Q: The target is the transcription antitermination factor NusG from Chitinophaga: MSALITGWYVIYTRPRHEKKVAIQLSDANIAYFLPTTRTLRIWKDRKKYVDTPLFPSYVFIYLEDMETYYSVLTLDGVLYYVRAGKEVVKVNENVIHNICLVMKEVNDTDIEVSDDYFLPGKQVMIKDGVLCGLIGEVVEVKGEQKILIRVNMLRKNILITLSCEYLSAIAT

The starting binder is a nanobody, numbered sequentially: EVQLVESGGGLVQAGGSLRLSCAASGSISKKLIFGWYRQAPGKQRVVVASINYDEYTRYSNSVKGRFTISRDNAKNTVYLQMNSLKPEDTAVYYCWLFNSFNKEYWGQGTQVTVSS

Predicted structure:
């Protein structure tokens, strides 16, 4: 049974309601994190970049008490809390922190999300630059090495393109 | 709206120490992540350290072991203790906040100069 007190959780929303839910969370003074990428989109007579949820229909929220937990379920567009079996999933604080830094510091063209299965790769730590200390796995995708960050509660992987000089193997 | 006020910069000899402070004012919502960035002359602004509300920390490799980020949640204040300072640490240091509403805020910056 998961603790439903202070910590990060994930809600599932109606399709394309992530931003509408985020506005309601903001109005209720409930902390949230909705990572987005810039996606090229054709609008009327021209192309336009828009911010698109990195994980469609998923919003991370920070809960401090049960009152807030129940109030979130009353918001328009919120369907349920993400569960693993019977337990509401609690997200490790460092996952939120690391996704935030990745989204701030890595170019959108160097980030992609995949739900493909990846065999466990060699663990590495980014040793320099804006993501120093981030731990991931080296995998190969279409002949290119990428850094994999697993978001297991969503069955998603974030793939980051970085040059090898910024990586070091983790010694155990 | 959130305002960030930095203090504690200055001139120090190599090997010395400084402590930077940054106080946040504004909304009563929890602050999500504090960080310190720095910008050396002619270079891009880069992350030095970050800390979340639960005090989980990240450091760039160039400062790990020498700098310590901490926060006082009651005062909405973040600190950067800088020890064993080197001339390459010379930069304008910026307080950064990523708040609970997907917005970021920056301080005005404070100069740190490390003489050899």
């Amino acid at each position: 049974m998961s603790a439903l007190i202070t910590g990060w959780y994930v809600i599932y929303t109606r399709p394309r309601h992530e931003k509408k839910v985020a506005i309601q969370l903001s109005d209720a003074n409930i902390a949230y994190f909705l990572p987005t990428t810039r996606t090229l989109r054709i609008w009327k007579d021209r192309k336009k970049y828009v911010d698109t949820p990195l994980f469609p229909s998923y919003v991370f929220i920070y809960l401090e008490d049960m009152e807030t937990y129940y109030s979130v379920l009353t918001l328009d567009g919120v369907l349920y809390y993400v569960r693993a079996g019977k337990e509401v999933v609690k997200v490790n604080e460092n996952v939120i922190h690391n996704i935030c830094l990745v989204m701030k510091e890595v170019n959108d063209t160097d980030i992609e999300v995949s739900d493909d299965y990846f065999l466990p790769g060699k663990q590495v730590m980014i040793k320099d630059g804006v993501l120093c200390g981030l731990i991931g796995e080296v995998v190969e995708v279409k002949g290119e090495q990428k850094i994999l960050i697993r978001v297991n509660m969503l069955r998603k992987n974030i793939l980051i393109t970085l040059s090898c000089e910024y990586l070091s193997a983790i010694a155990t | 709206e959130v305002q960030l006020v930095e203090s504690g910069g200055g001139l120090v000899q190599a090997g010395g120490s400084l402590r930077l402070s940054c106080a946040a004012s504004g909304s009563i919502s929890k602050k999500l992540i504090f960080g310190w960035y720095r910008q050396a002359p002619g270079k891009q602004r880069v992350v030095v350290a970050s800390i979340n509300y639960d005090e989980y920390t990240r450091y760039s490799n160039s400062v790990k072991g020498r700098f310590t980020i901490s926060r006082d949640n009651a005062k909405n204040t973040v600190y950067l203790q800088m020890n064993s300072l080197k001339p390459e640490d010379t930069a304008v240091y910026y307080c950064w906040l990523f708040n609970s509403f997907n917005k970021e805020y920056w301080g005005q910056g404070t100069q740190v100069t490390v003489s050899s």

Where do they meet?

A: The nanobody covers the target helix bearing E93, H97, C100 and K104, the neighboring stretch from A31 to L34, and a loop around V130. All structures and effects here come from models, without experimental testing.

Q: Taking the starting design as parent, what does D54E+E104D do?

A: It is predicted to be neutral. Both replacements keep their charge: CDR2 position 54 still sits beside the like-charged target E93, and CDR3 position 104 still forms a salt bridge with target K104. The parent stays.

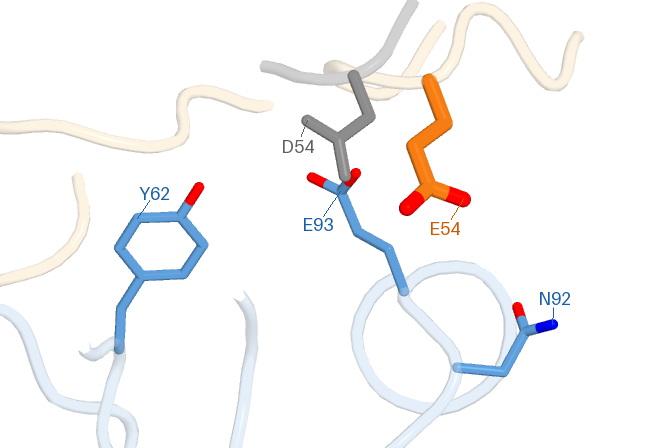
D54E near target Y62 and E93, with the old side chain gray, the new one orange and target residues blue. Throughout, dashed lines are the polar contacts of just the one model drawn; the text counts only contacts that most of the models share.

Q: What about Y56S+F101N?

A: This variant scores below the parent. In CDR2, Y56 rests against target N94 and H97, whereas serine only grazes N94. In CDR3, N101 loses phenylalanine's contact with target N29 and its backbone hydrogen bond to target Y32. Either loss could matter.

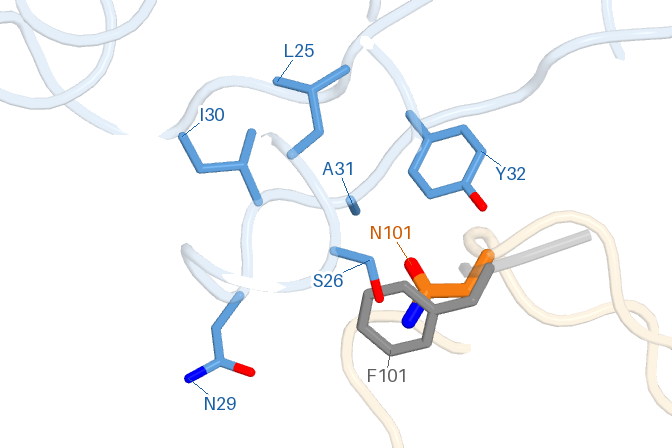
F101N beside target N29, I30, A31 and Y32.

Q: And R58S+Y59I, both in CDR2?

A: The two designs score about level, so the parent stays. Serine gives up arginine's packing against target L101, G133 and L134 and its hydrogen bond to the G133 backbone, suggesting these are dispensable here. Position 59 only brushes target C132 either way.

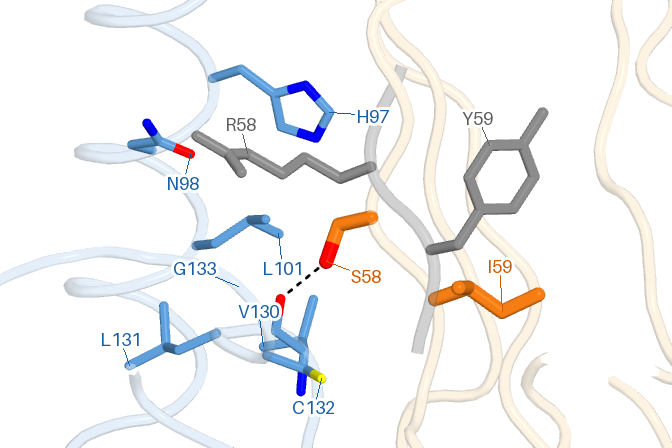
R58S+Y59I near target L101, V130, C132 and G133.

Q: How does R58Y+N102V fare?

A: It scores far below the parent, with no reliable placement on the target. Valine lacks the amide of CDR3 N102, a residue that hydrogen-bonds to the target L34 backbone, and a rigid tyrosine may fit poorly where arginine lay. Neither explanation can be checked.

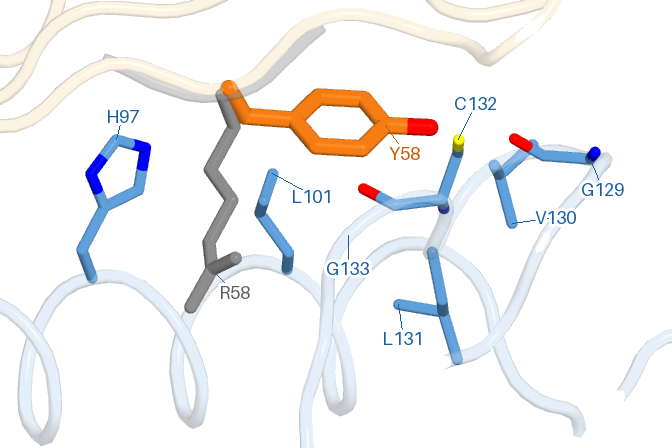
R58Y near target L101, C132 and G133, with the variant superimposed on the parent's pose.

Q: What follows from I33L+F98L+S100N?

A: The combination is predicted to be deleterious. In CDR1, L33 keeps target H97 but loses C100. In CDR3, L98 largely gives up the ring's contacts with target F33 and C100, and N100 loses the backbone pairing with target Y32. Binder N102 also releases target L34, so CDR3 appears less well seated.

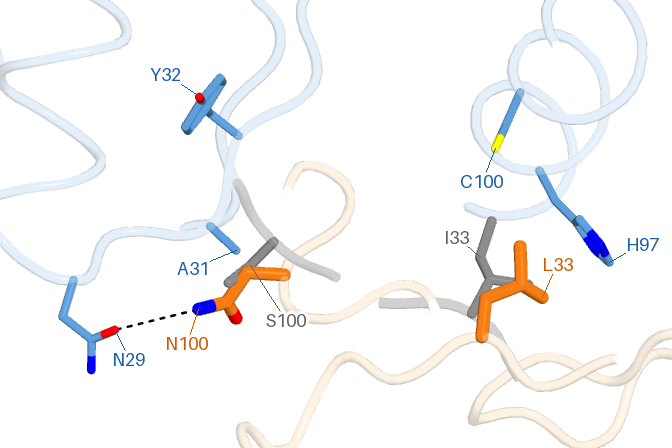
S100N and I33L with target A31, Y32, H97 and C100.

Q: And N52S+F101D+N102G?

A: It scores below the parent. CDR2 S52 gains a hydrogen bond to target E93 but leaves H97. Meanwhile, CDR3 loses its hydrogen bonds to target Y32 and L34, which plausibly outweighs the gain.

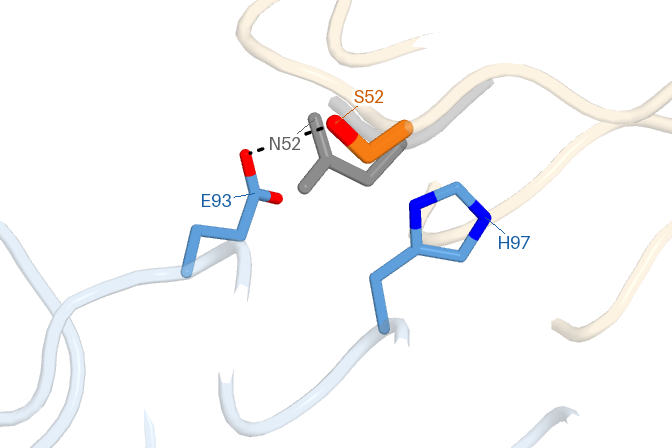
N52S beside target E93 and H97.

Q: What does D54A+F101N do?

A: The predicted effect is neutral, and the parent is retained. Alanine removes the negative charge beside target E93 and bonds to it through the backbone. This time N101 hydrogen-bonds to the target Y32 backbone, while binder S100 and N102 lose their Y32 contacts. Gains and losses may cancel.

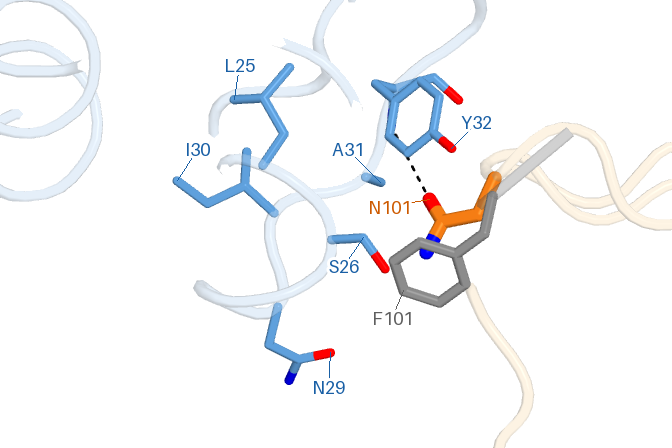
F101N next to target N29, A31 and Y32.

Q: What about I51V+N52I in CDR2?

A: This pair is predicted to be strongly deleterious, and the complex cannot be modelled with confidence. In the parent, I51 hardly reaches the target, while N52 lies against target E93 and H97. A branched, nonpolar side chain may suit that polar spot badly, though the replacements are not separated.

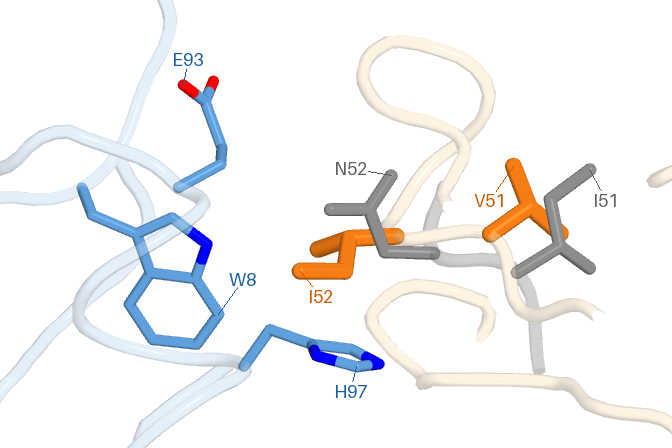
N52I+I51V with target W8, E93 and H97.

Q: And F98W+N102G+E104G in CDR3?

A: It falls far below the parent, again without a dependable pose. The variant enlarges the ring facing target F33 and C100 and removes the side chains meeting target L34 and K104. Crowding, lost contacts or a floppier loop could each contribute.

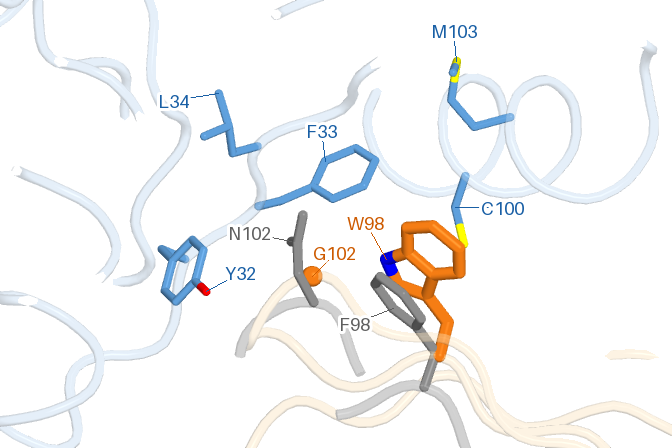
F98W and N102G near target F33, L34 and C100.

Q: How does K30T+D54G compare?

A: It scores above the parent and takes its place. CDR1 gives up the salt bridge from K30 to target E64, but glycine removes the carboxylate beside target E93. Binder N52 now hydrogen-bonds to the E93 backbone, and binder L32 reaches target F33. Charge relief may help, though alanine offered it too, in a neutral variant.

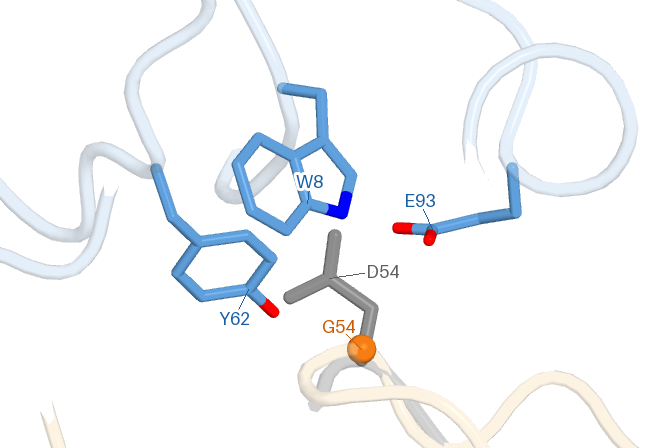
D54G near target W8, Y62 and E93, with the earlier binder superimposed on the variant's pose.

Q: What does L32V+N52G+Y53L do to that parent?

A: It is predicted to be beneficial and becomes the new parent. CDR1 V32 keeps target W8 and F33 but lets go of C100. L53 lies against target W8 and Y62, where tyrosine met A31 and Y62. G52 loses asparagine's hydrogen bond, yet binder residues 53 to 56 now all make backbone hydrogen bonds to target E93. Glycine may let CDR2 curl around that acid.

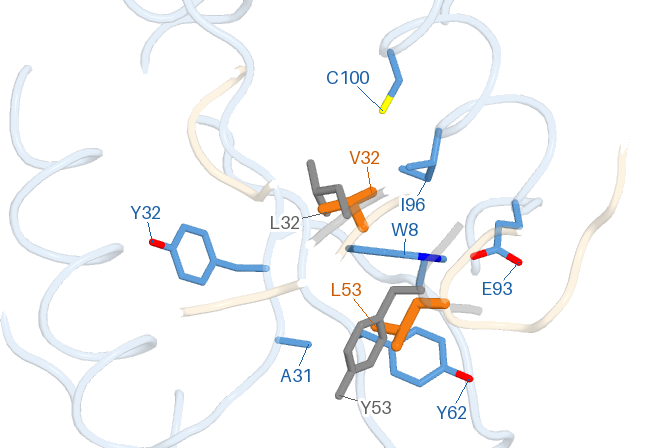
L32V and Y53L among target W8, A31, Y62 and C100.

Q: And S29F+T30I+L53M+Y56L?

A: This variant scores below the parent. In CDR1, F29 finds no lasting partner, and I30 meets target A31 as threonine did. M53 keeps leucine's contacts, but L56 loses target H97 and binder E55 loses its backbone bond to target E93. A looser CDR2 may be the cost.

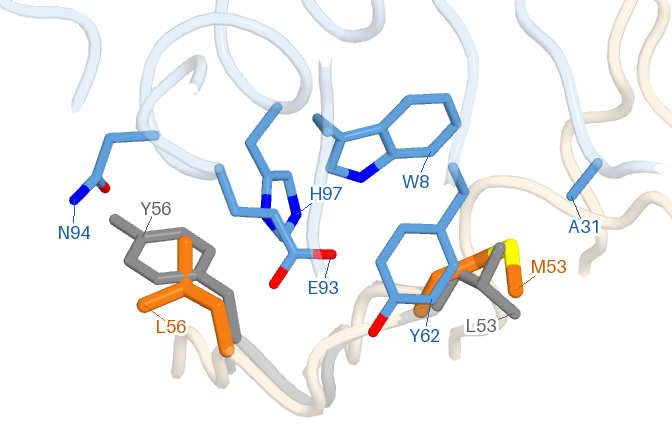
L53M and Y56L with target W8, Y62, E93 and H97.

Q: What about L53K+R58K?

A: The prediction is strongly deleterious, and the binder shifts. K53 hydrogen-bonds to target Y62 but leaves W8, while binder E55 and Y56 lose their backbone bonds to target E93. K58 keeps the hydrogen bond to target N98 that arginine makes in this parent. A charge on the aromatic patch seems the likelier problem.

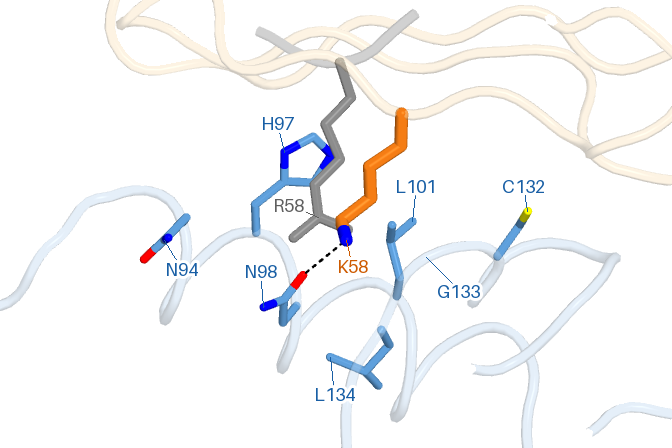
R58K near target H97, N98 and L101.

Q: How does S29A+S100Y+F101Y fare?

A: It scores below the parent. Y100 reaches target W8 and F33, but sacrifices serine's hydrogen bonds to the backbone of target Y32 and L34. Y101 keeps target Y32 and loses A22, and A29 makes no stable contact. Added bulk apparently fails to make up for backbone pairing.

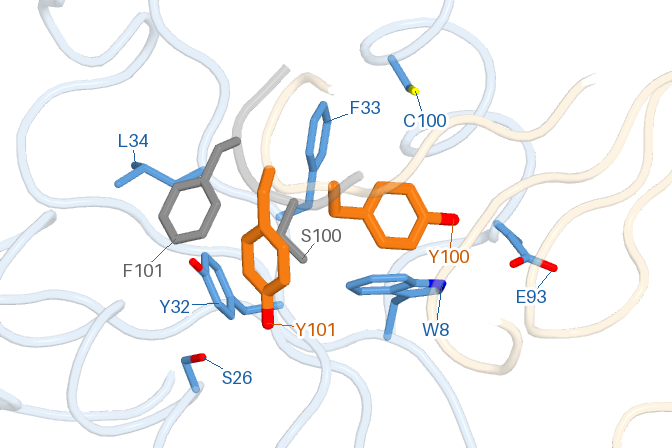
S100Y+F101Y near target W8, Y32, F33 and L34.

Q: And Y56T+R58K+S100G+F101N?

A: This set is predicted to be beneficial and is carried forward. T56 keeps the backbone bond to target E93 and adds hydrogen bonds to E93 and H97. K58 retains target H97 and N98 and gains L101. G100 preserves the backbone pairing with target L34, while N101 hydrogen-bonds to target Y32. No single replacement can be credited, but K58 is evidently tolerated.

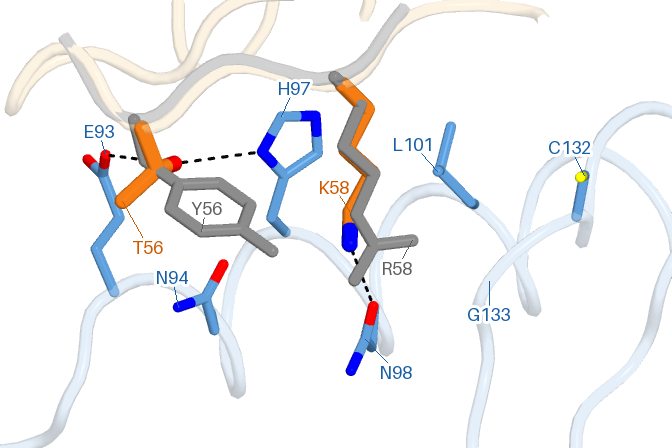
R58K and Y56T along target E93, H97, N98 and L101.

Q: What does L53K+T56S+N102G do?

A: It scores below the parent, which stays. Lysine again leaves target W8, although S56 keeps hydrogen bonds to target E93 and H97. G102 loses asparagine's contact with target P35 and its bond to the T36 backbone. The changes at 53 and 102 look the likelier causes.

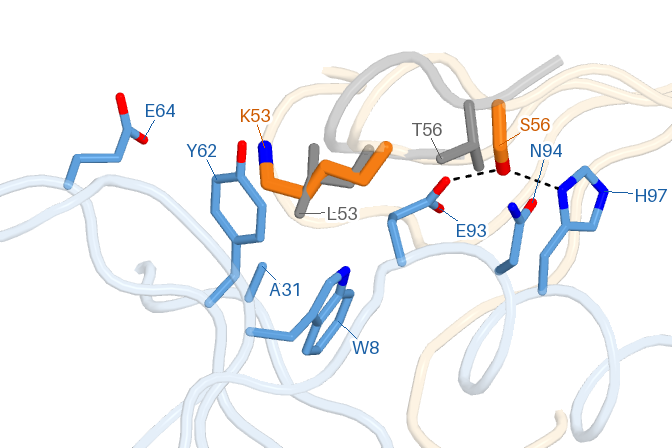
L53K and T56S with target W8, Y62, E93 and H97.

Q: Which design is best overall?

A: The one combining K30T+D54G, L32V+N52G+Y53L and Y56T+R58K+S100G+F101N scores far above the start, with a confidently predicted interface: EVQLVESGGGLVQAGGSLRLSCAASGSISTKVIFGWYRQAPGKQRVVVASIGLGETTKYSNSVKGRFTISRDNAKNTVYLQMNSLKPEDTAVYYCWLFNGNNKEYWGQGTQVTVSS

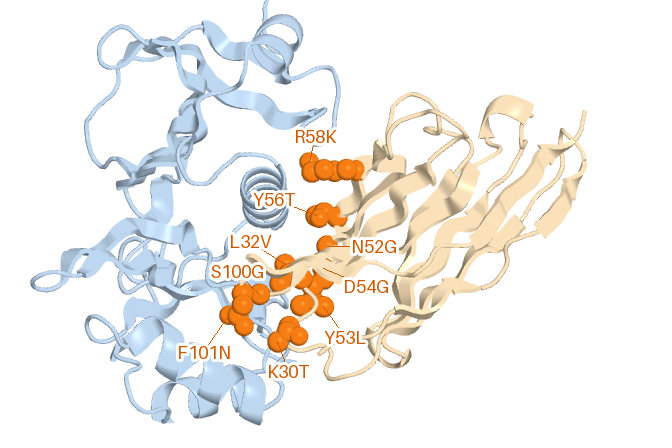
The final complex, with the target pale blue, the binder pale orange and side chains that differ from the start as orange spheres.

Q: What does this target want from a binder?

A: The predictions favor a CDR2 that wraps its backbone around target E93, with glycines at binder 52 and 54 and a small hydroxyl side chain at 56 reaching target E93 and H97. They favor aliphatic side chains at binder 32 and 53 against target W8, and I33, W96 and F98 against the target helix around C100 and L101. Binder 58 is more forgiving, with lysine reaching target N98.

In CDR3, they favor a small residue at 100 pairing with the target L34 backbone, asparagines at 101 and 102 bonding to target Y32 and T36, and an acid at 104 facing target K104.

They disfavor variants with lysine at binder 53, isoleucine at 52, larger side chains at 100, or replacements of F98 or N102. Every variant changes several positions, so these preferences remain inferences.